Variants of a minibinder against an ester cyclase

The target is an ester cyclase from Alphaproteobacteria.

Target sequence: MQSTNEERNQTTIRRLIEEVINQGRLDLCDQYLAADRIDHETYGLPEGMSNGHDGFKRVLGVFIEAFPDLHLSIKFMISDGERLAVYLKTSGTHLGPFMGAPATGKRFEASGVDIFAFNAEGLVSQHWGAFDTLGVMLQLGLFPGPTAVAA

Starting binder sequence: SKYLEKIYESAIKQLQKEDDDENVKNIKEILKKLKKFEEVKKNKKLKELHDKAVKLINEEFEKSKGDKFQKFIVKVEIFNAILEIIIILIKINS

Structure prediction before any mutation:
Amino acid sequence: MQSTNEERNQTTIRRLIEEVINQGRLDLCDQYLAADRIDHETYGLPEGMSNGHDGFKRVLGVFIEAFPDLHLSIKFMISDGERLAVYLKTSGTHLGPFMGAPATGKRFEASGVDIFAFNAEGLVSQHWGAFDTLGVMLQLGLFPGPTAVAA
Amino acid sequence: SKYLEKIYESAIKQLQKEDDDENVKNIKEILKKLKKFEEVKKNKKLKELHDKAVKLINEEFEKSKGDKFQKFIVKVEIFNAILEIIIILIKINS
């Protein structure tokens, strides 16, 4: 039988993804994320810059500026009762600057995984994530592959 | 660059595979391949990333024995270090 905390944690993540990320409701971050949240995925930023509410908004803001139609859809979730792994499909259209490159107008689709730990209040206290960043860059033409450049 | 793309594809596969002794061996082999690049030996940031990934596979993965979820967390962190190394190497060589 799934625990009440597990069900709450799954609901929190579904709402974080839909409300904050997909709908851009950054004002709702504190309803789902602990103020002292540690983000173990640095996104190439200096140590600690992805932490807390400010770090979350900073990272998400970069992605939304580049991809105003950024959309995450949940493929499935796995839980050990305390922690939650979420397998995701992410998509967007490159309409703003990204990693120093001007918009290309190209679309991407990429898979990723996010892992969450929660505090006693049911807020996200830790995040680990893996994202197919190189695959996205290749789809957008930001890192030319050896074959594509040579041709 | 095709070599780096092949290393990247191997890293994604290890992230998706079950946690066993062969998975550990494959991750260590990926790190050995990355170490052969002179930039990884000499560039401070690349060396730090590589050292972090080596520590994770040699120490933290072993400490996570019996905790399938924690082993997956460690693999995620290793993948991100490998990804960042590969992106930097591609930028340097372009």

Every structure and binding outcome described here is computationally predicted rather than measured.

1. The first candidate carries F69W. In the starting design, which is the initial template, Phe69 of binder helix 5 rests against target Ser79, Asp80, Arg83, Leu84, Ala85 and Ile115. Predicted affinity turns out far lower. No reliable bound arrangement emerges, possibly because the larger indole does not fit this patch.

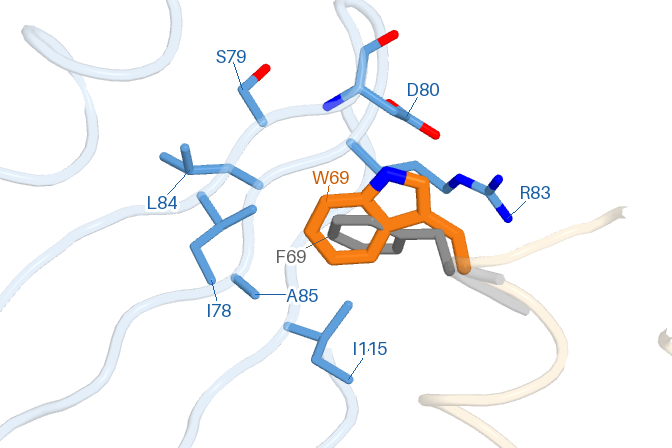
F69W, with the old side chain gray, the new one orange and target residues, including Arg83, Ala85 and Ile115, blue. The close-ups each come from a single predicted structure, whose polar contacts are dashed; the text counts only contacts that most of the models share.

2. Y8F removes the hydroxyl from Tyr8 in binder helix 1, which hydrogen-bonds to target Asp132 and touches Leu134. The candidate is predicted to bind about as well as the template. Phe8 lies against both target residues, so ring packing may offset the lost bond.

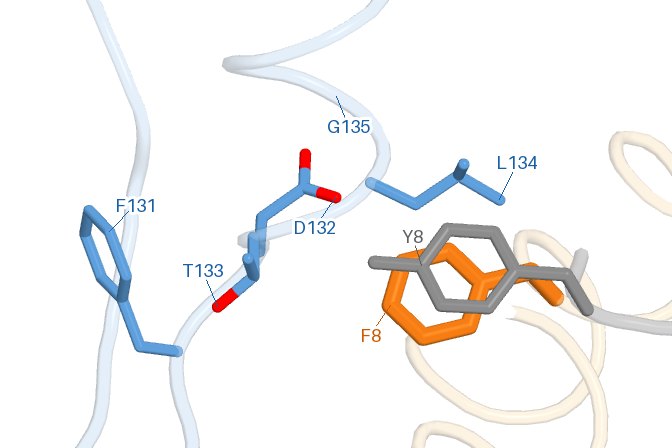
Y8F beside target Asp132 and Leu134.

3. D67P+I73T alters two binder residues: loop residue Asp67, which forms a salt bridge with target Arg83 near the like-charged Asp80, and Ile73 of helix 5, which contacts target Ile115 and Trp128. There is reason to expect much weaker binding. The binder cannot be placed with confidence. Lost charge pairing, a stiffened loop or reduced hydrophobic contact could each contribute.

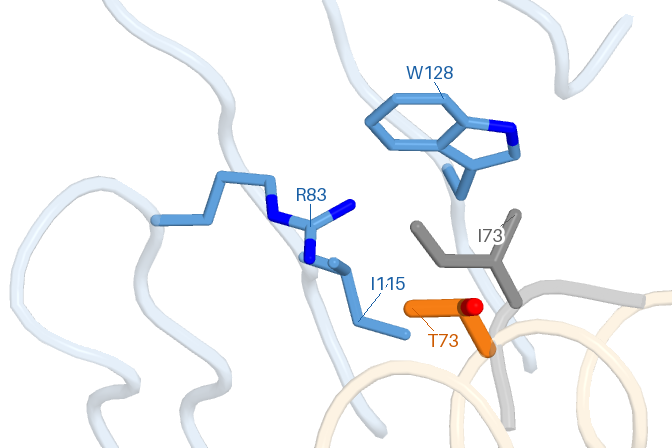
I73T with target Arg83, Ile115 and Trp128.

4. D67Y replaces only the binder's salt-bridging aspartate. Against the template, the computed result is far worse. The binding mode is again uncertain, which suggests that pairing with target Arg83 outweighs any repulsion from Asp80.

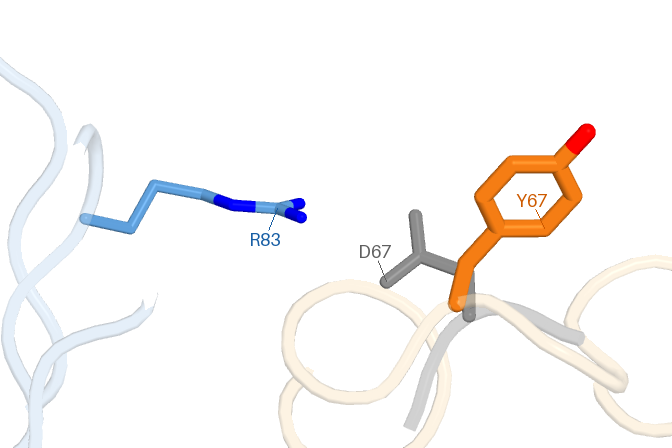
D67Y laid onto the template's pose, beside target Arg83.

5. K91V changes Lys91 of binder helix 5, which has no persistent target contact. The mutation makes predicted binding essentially no different. Val91 also stays clear of the target, which probably explains the indifference, although some packing shifts elsewhere. The template is retained.

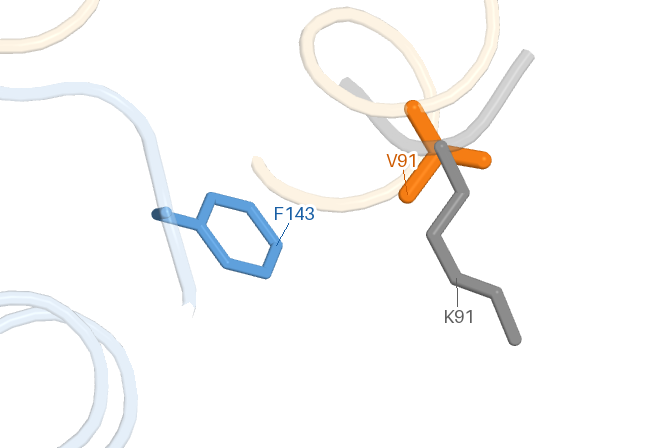
K91V shown with target Phe143.

6. E5I replaces Glu5 of binder helix 1, which only grazes target Leu138. Bearing this substitution, the binder is predicted to bind far less strongly. No dependable pose is found, and the slight original contact does not explain so large a loss.

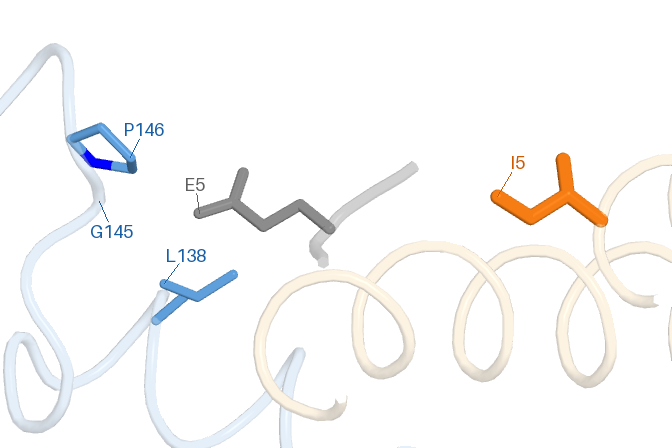
E5I laid onto the template's pose, with target Leu138, Gly145 and Pro146.

7. F69I substitutes a smaller, branched side chain for the binder ring that spans the target patch around Arg83 and Ala85. Modelled affinity turns out far higher, and this candidate becomes the template. Ile69 keeps only the Arg83 contact, while binder Ile12 now reaches target Asp132 and binder Ile87 leaves target Thr133. Given the tryptophan result, less bulk here may let the whole binder seat better.

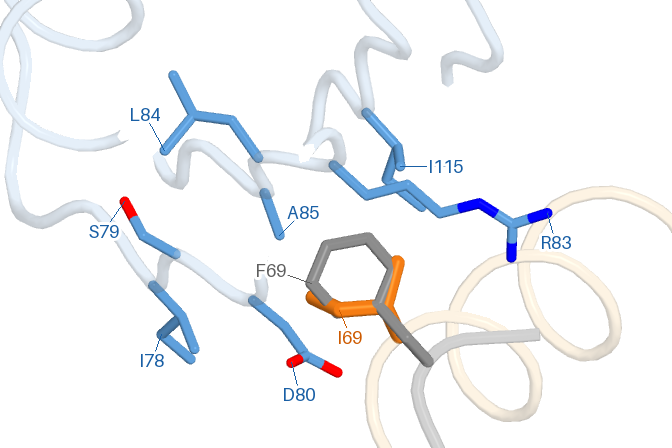
F69I among target Ile78, Asp80, Arg83 and Ala85.

8. E5I+V76A changes binder Glu5, now resting on target Leu138, and Val76 of helix 5, which lies over target strand residues Trp128, Gly129 and Ala130. The pair is predicted to leave a much poorer binder. The complex is poorly defined. Alanine may underfill the site, but E5I was damaging alone, so the effect of V76A cannot be separated.

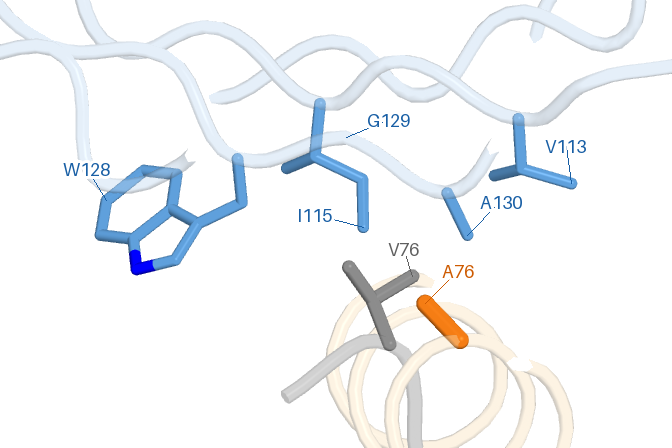
V76A over target Trp128, Gly129 and Ala130.

9. F79A truncates Phe79 of binder helix 5, whose ring covers target Ala130. Considerably weaker binding is to be expected. Ala79 makes no lasting contact, and new contacts from binder Lys68 and Ile69 around target Ser79 do not compensate. A large side chain is probably needed to reach the small target alanine.

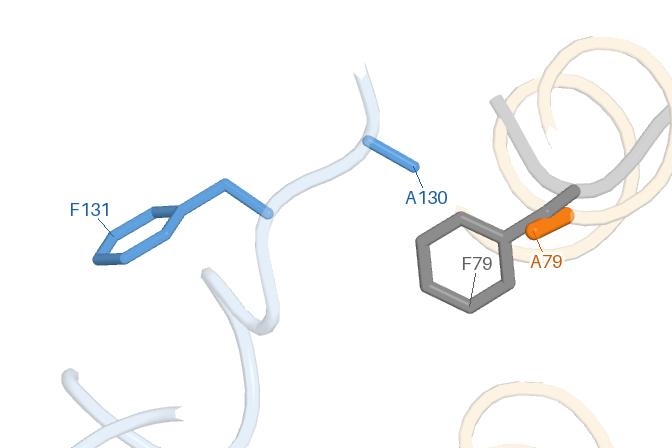
F79A with target Ala130 and Phe131.

10. K68E+I90R acts near both ends of binder helix 5, where Lys68 touches target Ile78 and Ile90 touches target Leu134. The prediction is far worse than for the template. Glu68 loses steady contact, and Arg90 lies against target Phe143 instead. Either another acid in the vicinity of target Asp80 or a charge on a hydrophobic surface could be responsible.

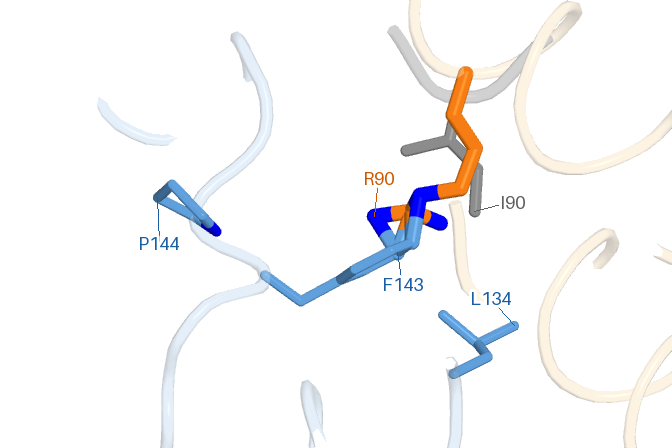
I90R with target Leu134, Phe143 and Pro144.

11. L83K+K91I changes Leu83 of binder helix 5, which brushes target Phe131, Thr133 and Leu134, together with the unengaged Lys91. The mutations leave modelled binding about the same and are not carried forward. Lys83 hydrogen-bonds to target Thr133 and the Phe131 backbone, and Ile91 meets target Pro144 and Gly145. The cost of stripping water from lysine may cancel these gains.

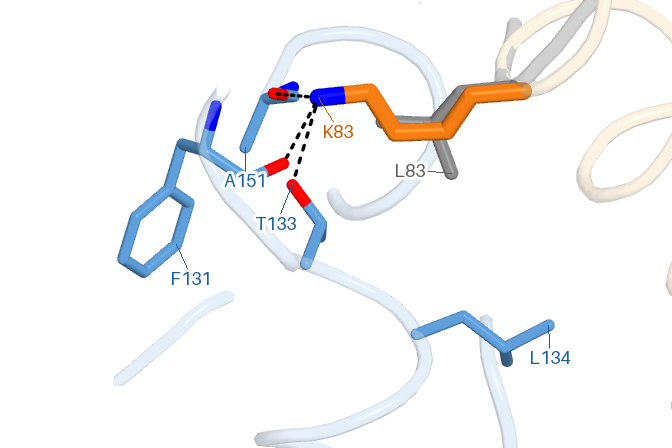
L83K beside target Phe131, Thr133 and Leu134.

12. I69R puts a positive charge in place of binder Ile69, which leans on target Arg83. With this substitution, the binder is expected to hold the target far less strongly. No trustworthy pose results, plausibly because the long arginine crowds the site and repels Arg83.

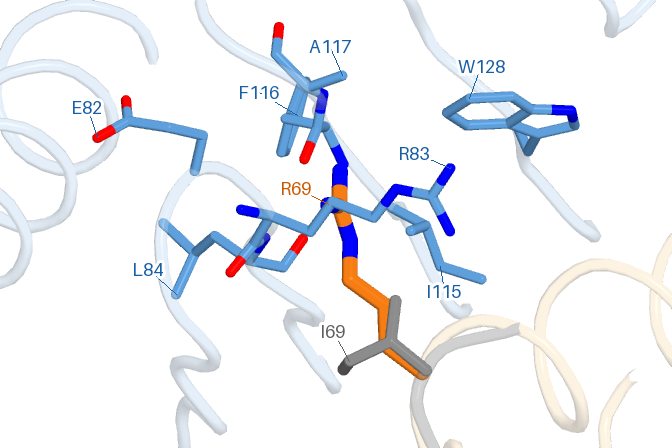
I69R laid onto the template's pose, with target Glu82, Arg83 and Ile115.

13. V76F enlarges the binder valine that sits on target Trp128, Gly129 and Ala130. Computed affinity turns out much lower. The binder has no well-defined placement, suggesting that the helix runs too close to this strand to admit a ring.

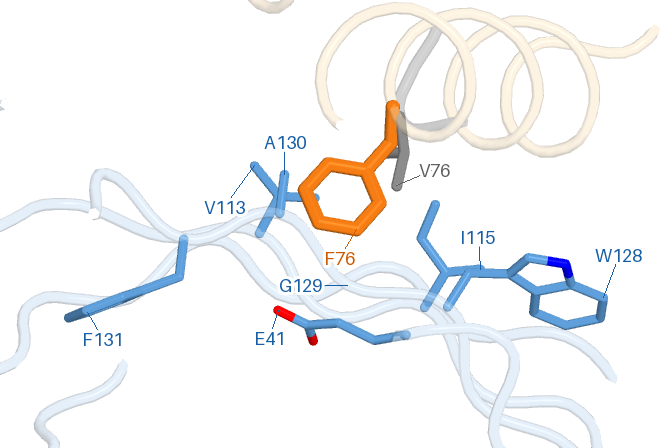
V76F laid onto the template's pose, with target Val113, Trp128, Gly129 and Ala130.

14. F72W+I73A redistributes bulk in binder helix 5, where Phe72 contacts target Ala85 and Ile115, and Ile73 contacts target Ile115 and Trp128. The candidate is predicted to be a far poorer binder than the template. Trp72 spreads over target Phe76, Ile78, Ala85, Tyr87 and Val113, whereas Ala73 scarcely reaches Ile115. Lost Ile73 packing would also fit the third candidate, but neither isolates it.

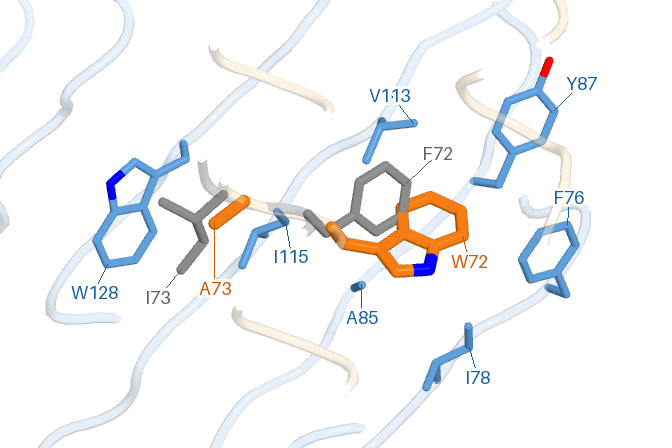
F72W+I73A with target Ala85, Tyr87, Ile115 and Trp128.

15. Y8T shortens binder Tyr8, which hydrogen-bonds to target Asp132 and lies against both it and Leu134. There is reason to expect weaker binding. Thr8 retains only Leu134. Unlike the phenylalanine tried earlier, it loses Asp132 altogether, which may account for the decline.

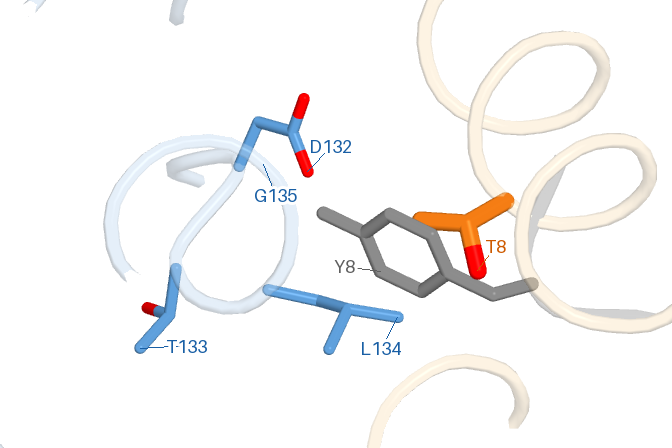
Y8T beside target Asp132 and Leu134.

16. Y8N places an amide at the same binder position, where tyrosine engages target Asp132 and Leu134. The computed comparison shows better binding, and the mutation joins F69I in the template. Asn8 preserves both the hydrogen bond and the Leu134 contact, and binder Val76 gains target Ileint115. A compact hydrogen-bond donor appears to serve the carboxylate without the bulk of a ring.

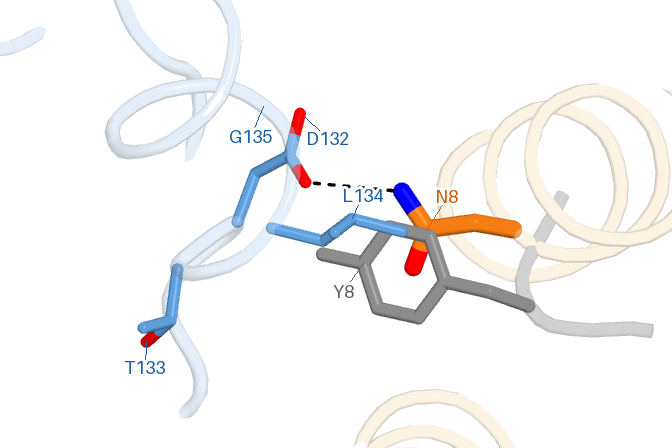
Y8N beside target Asp132 and Leu134.

17. I12L+F72D changes Ile12 of binder helix 1, which touches target Asp132, and binder Phe72, now against target Ile78, Ala85 and Ile115. The pair makes predicted binding stronger and is kept. Leu12 still touches Asp132, while Asp72 exchanges hydrophobic packing for a hydrogen bond to target Tyr87. That bond may explain the gain, although neither mutation is tested alone.

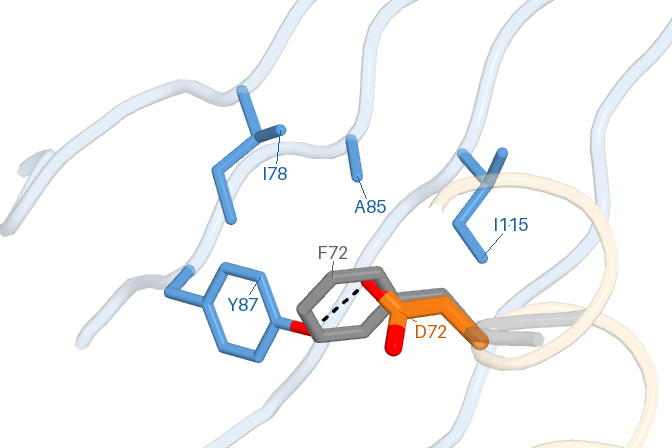
F72D with target Ile78, Ala85, Tyr87 and Ile115.

The best design overall carries Y8N+I12L+F69I+F72D. It has a confidently modelled interface and is predicted to bind far better than the starting design.

Final binder sequence: SKYLEKINESALKQLQKEDDDENVKNIKEILKKLKKFEEVKKNKKLKELHDKAVKLINEEFEKSKGDKIQKDIVKVEIFNAILEIIIILIKINS

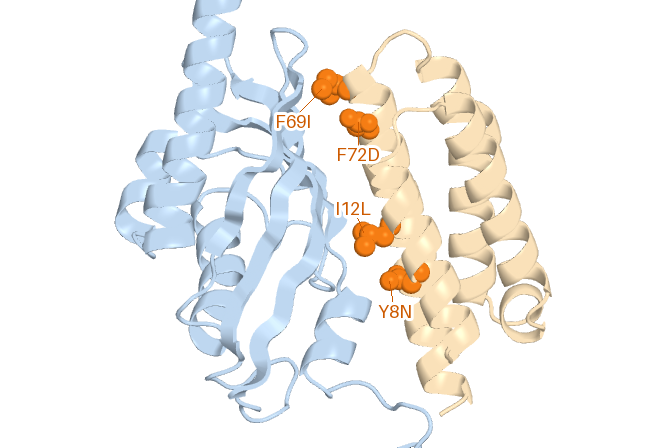
The final complex, with the target pale blue, the binder pale orange and the side chains that differ from the start as orange spheres.

The predictions favor a binder that lays helix 5 across the target's strands while helix 1 engages target Asp132 and Leu134. Binder position 69 does best with a moderately sized hydrophobic residue, isoleucine, and position 8 with a compact hydrogen-bond donor, asparagine. They also favor keeping binder Asp67 for target Arg83, a small Val76 over target Gly129, a large Phe79 over target Ala130, and Glu5, whose role is unexplained. Evidence from paired mutations is less direct, but supports hydrophobic Ile73 and Ile90 in the binder, and Leu12 together with an Asp72 that bonds to target Tyr87.

The predictions disfavor tryptophan or arginine at binder position 69, a ring at 76, truncation at 79, loss of the acid at 5 or 67, and a residue at 8 that cannot reach target Asp132. Throughout, a side chain's fit appears to matter more than how much of the target it touches.